# Side-chain replacements in a nanobody against a Nakamurella 2'-5' RNA ligase superfamily protein

Target sequence: MPRLVVVLPLDPLPLGAGWHLNDWPLHVTVAPTFVIDAELPTVVGAVEPVMRSVPAFTVTAGPDEGFGRSGAIPVSLLEPSPILAGLHRALLGAIIGIGGVFDDPEYTGNHYRPHITMTKAARVHPGDRLHLRQATLVDMEPVGAERLRHVVRSWTLV

Starting nanobody (VHH): QVQLVESGGGLVQAGGSLRLSCAASESISSFDRMGWFRQAPGPEREFVATIFLDDGKTYYRNSVKGRFTISRDNAKNTVYLQMNNMKPEDTAVYYCAAKKNPGRFIYSSIDYWGQGTQVTVSS

The site on this Nakamurella protein centred on a loop and strand running from Val124 to Leu130, with Thr60, Asp64 and Glu79 nearby. The starting nanobody met it with all three complementarity-determining regions (CDRs) and part of its framework. Residues are numbered sequentially along each chain, not by an antibody scheme.

All structures and outcomes described here were computed, not measured. Each candidate carried one replacement and was compared with the template, the best design up to that point.

## Gly103→Tyr

Gly103→Tyr in CDR3 was strongly disfavored by the calculation. The glycine had only grazed the target's Asp128 and Arg129, and with tyrosine the nanobody could not be placed reliably. The loop may need glycine's flexibility or small size. The starting design remained the template.

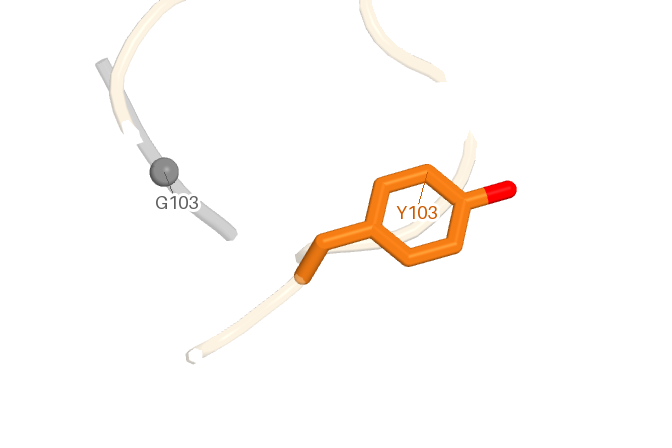
Gly103→Tyr laid onto the earlier pose, with the old residue gray and the new orange; target residues, blue in close-ups, are too distant to appear here. These views use one predicted model apiece and draw its polar contacts as dashes; the text follows the consensus of the predictions, so the two can differ.

## Asp32→Leu

With Asp32→Leu in CDR1, the modelled interface improved greatly. Neither residue held a steady contact with the target. Elsewhere, the binder's Arg104 shifted its packing from target Leu130 to Val124, and its Arg33 lost a hydrogen bond to the target's Gly127 backbone. These changes do not readily explain so large a gain. The candidate became the template.

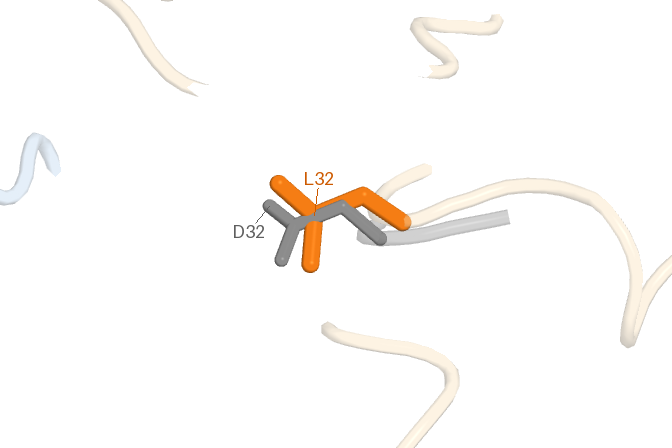
Asp32→Leu, with no target residue near enough to draw.

## Phe105→Leu

Phe105→Leu in CDR3 was predicted to be damaging. The residue kept its backbone hydrogen bond to target Asp128 and added one to His125. Its neighbour Arg104 gained a salt bridge to target Asp11 and contact with Leu130, but lost its hydrogen bond to the Arg123 backbone and its packing against Asp128. The cost may have come from this rearrangement, and Phe105 was kept.

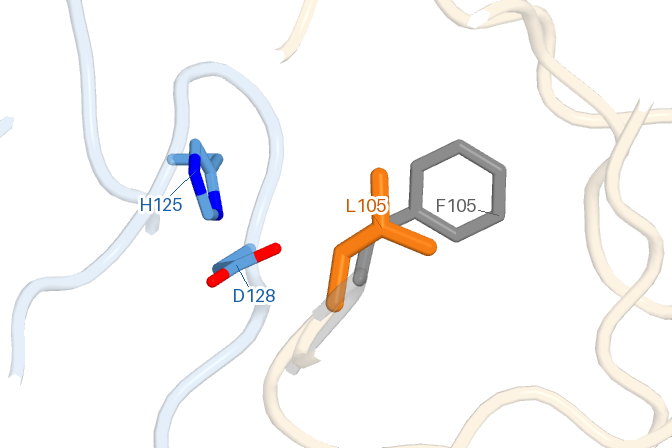
Phe105→Leu beside target His125 and Asp128.

## Arg104→Ile

The calculation strongly disfavored Arg104→Ile in CDR3. Arginine had hydrogen-bonded to the target's Arg123 backbone while lying against Val124 and Asp128. Isoleucine, which is shorter, branched and unable to donate a side-chain hydrogen bond, gave no dependable model of the complex.

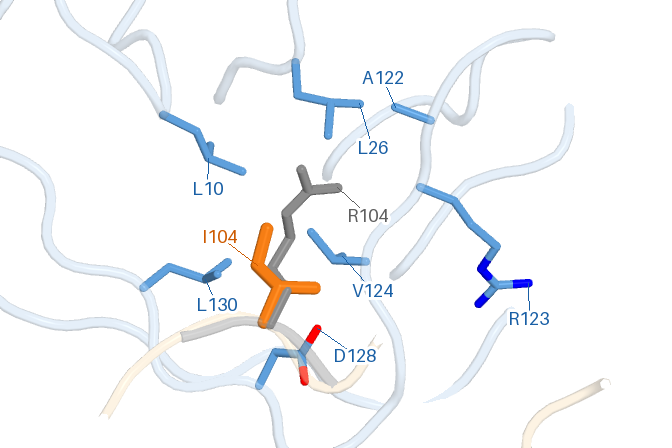
Arg104→Ile among target residues including Arg123, Val124 and Asp128.

## Arg33→Tyr

In CDR1, Arg33→Tyr was predicted to be highly damaging. The template's arginine formed a salt bridge with target Asp128 and a hydrogen bond to the Pro126 backbone. With tyrosine the binding arrangement became uncertain, plausibly because a neutral ring could not replace the charge pairing.

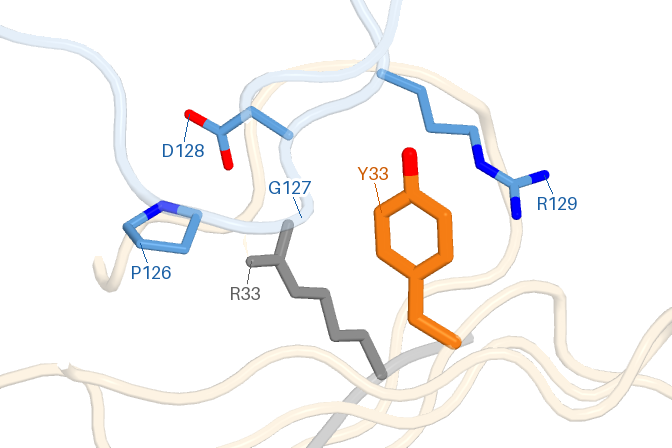
Arg33→Tyr with target Pro126, Gly127, Asp128 and Arg129.

## Arg33→Leu

Arg33→Leu, at the same CDR1 position, was also heavily disfavored. Leucine offered no polar group to the target's Asp128 or Pro126 backbone, and no convincing complex emerged. Failure with this smaller residue suggested that tyrosine's bulk had not been the only problem.

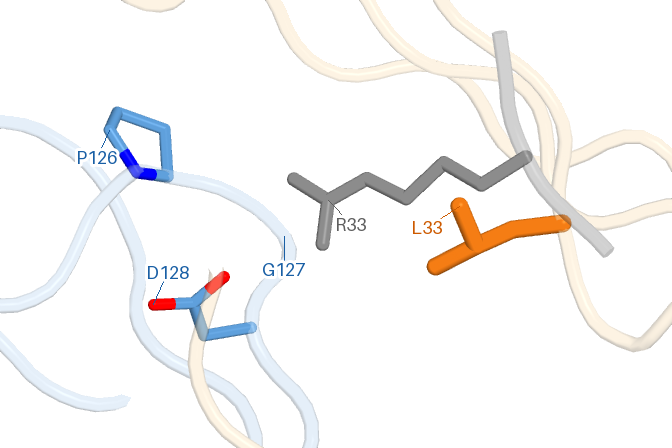
Arg33→Leu near target Pro126, Gly127 and Asp128.

## Arg104→Met

Arg104→Met in CDR3 was predicted to do severe damage. Methionine is long and flexible and might in principle lie along target Val124 and Asp128 as arginine had, yet the candidate had no trustworthy placement. Arginine's charged, hydrogen-bonding tip therefore seemed to matter. The template still carried only Asp32→Leu.

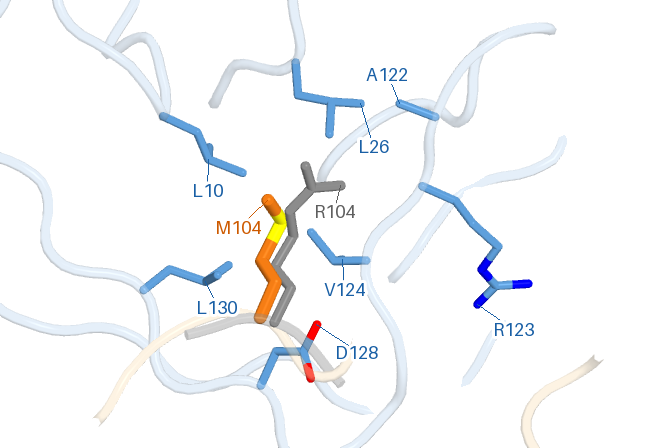
Arg104→Met with surrounding target residues, including Arg123, Val124 and Asp128.

## Ile106→Asn

Ile106→Asn in CDR3 was predicted to be advantageous. Isoleucine had only brushed target Arg123 and His125, and asparagine made no lasting contact. The binder's Arg104, however, gave up the target's Arg123 backbone and Val124 to rest against Leu10 and form a salt bridge with Asp11.

The benefit may thus have been indirect, although the same salt bridge had appeared with Phe105→Leu and was evidently no guarantee of improvement. Asn106 joined Leu32 in the template.

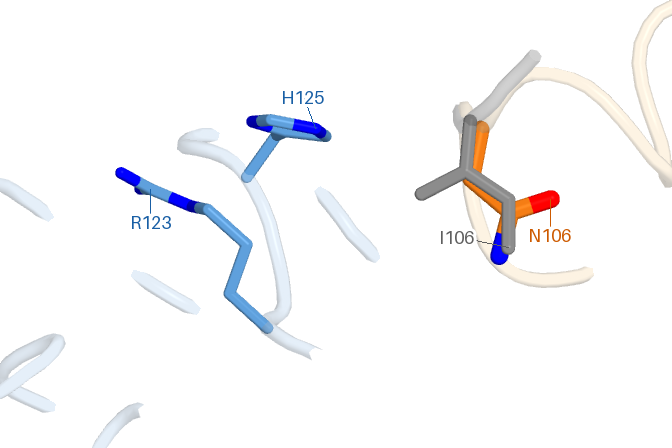
Ile106→Asn alongside target Arg123 and His125.

## Arg104→Phe

With Arg104→Phe in CDR3, the modelled interface deteriorated sharply. The ring retained arginine's packing against target Leu10 and Asp128 and also reached Val124 and Leu130, but the salt bridge to Asp11 was gone. Extra hydrophobic contact apparently could not make up for the lost charge.

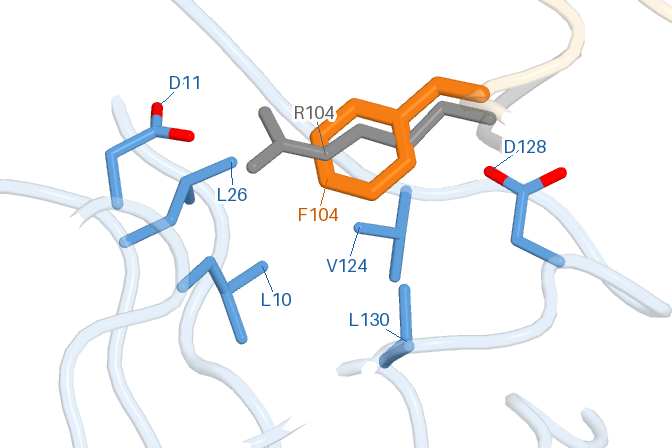
Arg104→Phe amid target Leu10, Asp11, Leu26, Val124, Asp128 and Leu130.

## Phe52→Val

Phe52→Val in CDR2 was strongly disfavored by the calculation. Phenylalanine had covered target Gly127 and Arg129, whereas valine held no stable contact, probably because it was too short. The binder's Tyr59 also lost its packing against target Thr60, and a new hydrogen bond from binder Arg33 to the Gly127 backbone did not compensate.

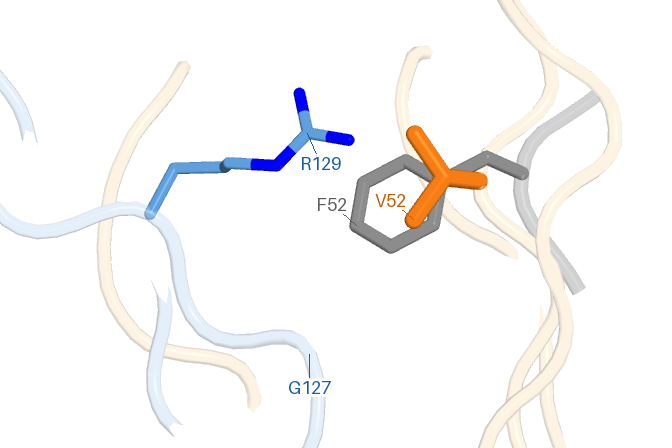
Phe52→Val opposite target Gly127 and Arg129.

## Arg33→Lys

The calculation marked Arg33→Lys in CDR1 as very damaging. Lysine preserved the positive charge, but the complex could no longer be modelled with confidence. Charge alone thus seemed insufficient. Arginine's flat guanidinium group donates hydrogen bonds in several directions, which may have let it hold target Asp128 and the Pro126 backbone together.

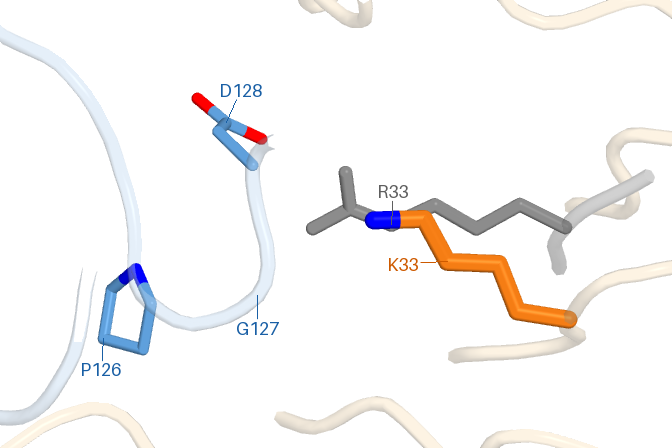
Arg33→Lys with target Pro126, Gly127 and Asp128.

## Thr50→Val

Thr50→Val in CDR2 was heavily disfavored. Threonine had made only glancing contact with target Pro126, yet exchanging its hydroxyl for a methyl group left the nanobody without a reliable position. The target contacts do not explain the result; the hydroxyl may support the nanobody's own structure.

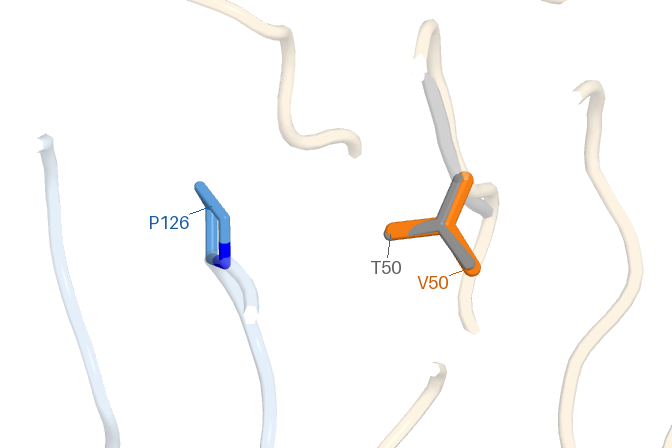
Thr50→Val laid onto the earlier pose, with target Pro126.

## Tyr59→Phe

The modelled interface deteriorated after Tyr59→Phe in CDR2. The ring still lay against target Thr60, Pro126 and Gly127, but it lost both the hydrogen bond and the packing with Glu79. Because the replacement removed only a hydroxyl, that group's link to Glu79 was the likely source of tyrosine's advantage.

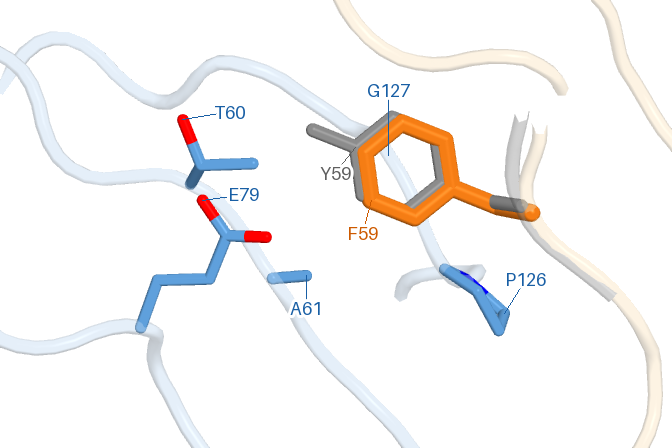
Tyr59→Phe among target Thr60, Ala61, Glu79, Pro126 and Gly127.

## Arg104→Lys

Arg104→Lys in CDR3 was disfavored, though less severely than the uncharged replacements there. Lysine kept the salt bridge to target Asp11 but lost the packing against Leu10 and Asp128. Taken with the phenylalanine candidate, this suggested that charge mattered most and that arginine added useful packing. The template was unchanged.

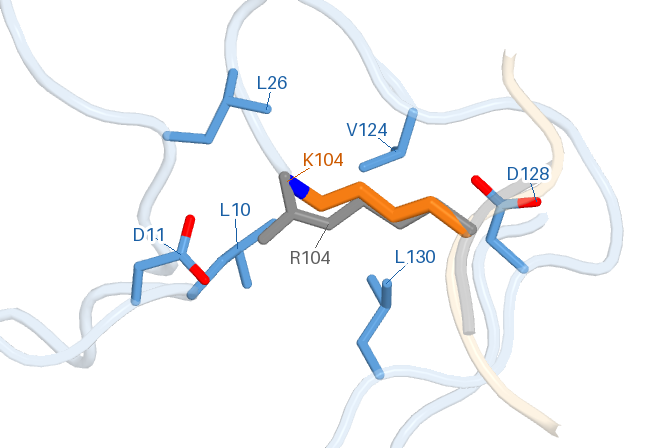
Arg104→Lys with target residues including Leu10, Asp11 and Asp128.

## Phe52→Trp

Phe52→Trp in CDR2 was favored by the calculation. Tryptophan stayed against target Arg129 and formed a hydrogen bond to the backbone of Gly127, where phenylalanine had only packed. Its indole combines a broad aromatic face with an NH donor, which probably suited this exposed stretch of strand. The replacement was kept.

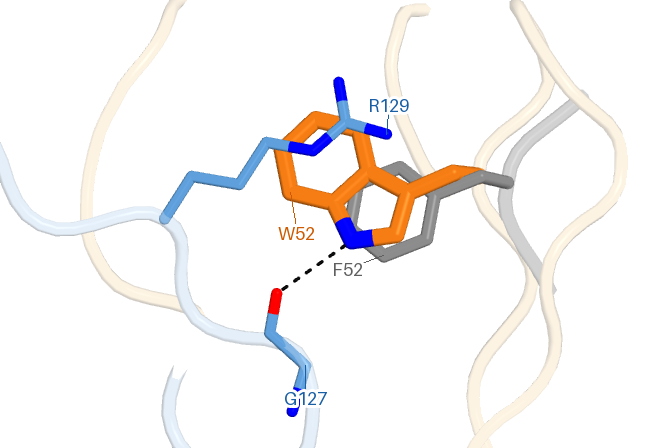
Phe52→Trp beside target Gly127 and Arg129.

## The design with Asp32→Leu, Phe52→Trp and Ile106→Asn

Best design overall: QVQLVESGGGLVQAGGSLRLSCAASESISSFLRMGWFRQAPGPEREFVATIWLDDGKTYYRNSVKGRFTISRDNAKNTVYLQMNNMKPEDTAVYYCAAKKNPGRFNYSSIDYWGQGTQVTVSS

This design was strongly favored over the starting nanobody, and its interface was predicted with confidence.

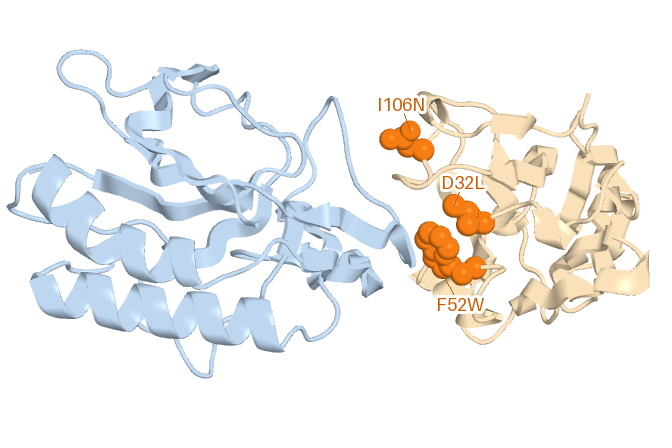
The final complex, with the target pale blue, the binder pale orange and the side chains that differ from the start as orange spheres.

## What this target wants from a binder

The predictions favored arginine at binder positions 33 and 104. Arg33 paired with target Asp128 and the Pro126 backbone, while Arg104 paired with target Asp11 and lay across Leu10, Val124, Asp128 and Leu130. In CDR2 they favored aromatic residues that also donate hydrogen bonds: Trp52 for the target's Gly127 backbone and Tyr59 for its Glu79.

Other modelled contacts went untested. Binder Asp54 and Asp55 formed salt bridges with target Arg129, framework Phe47 rested on target His125 and Pro126, and framework Asn62 hydrogen-bonded to the target's Asp64 backbone.

Among binder residues with little direct contact, the calculation preferred leucine at 32 and asparagine at 106, and favored keeping Gly103 and Thr50. It argued against replacing either arginine, even with lysine, and against shrinking the side chain at 52 or 105 or removing the hydroxyl at 59.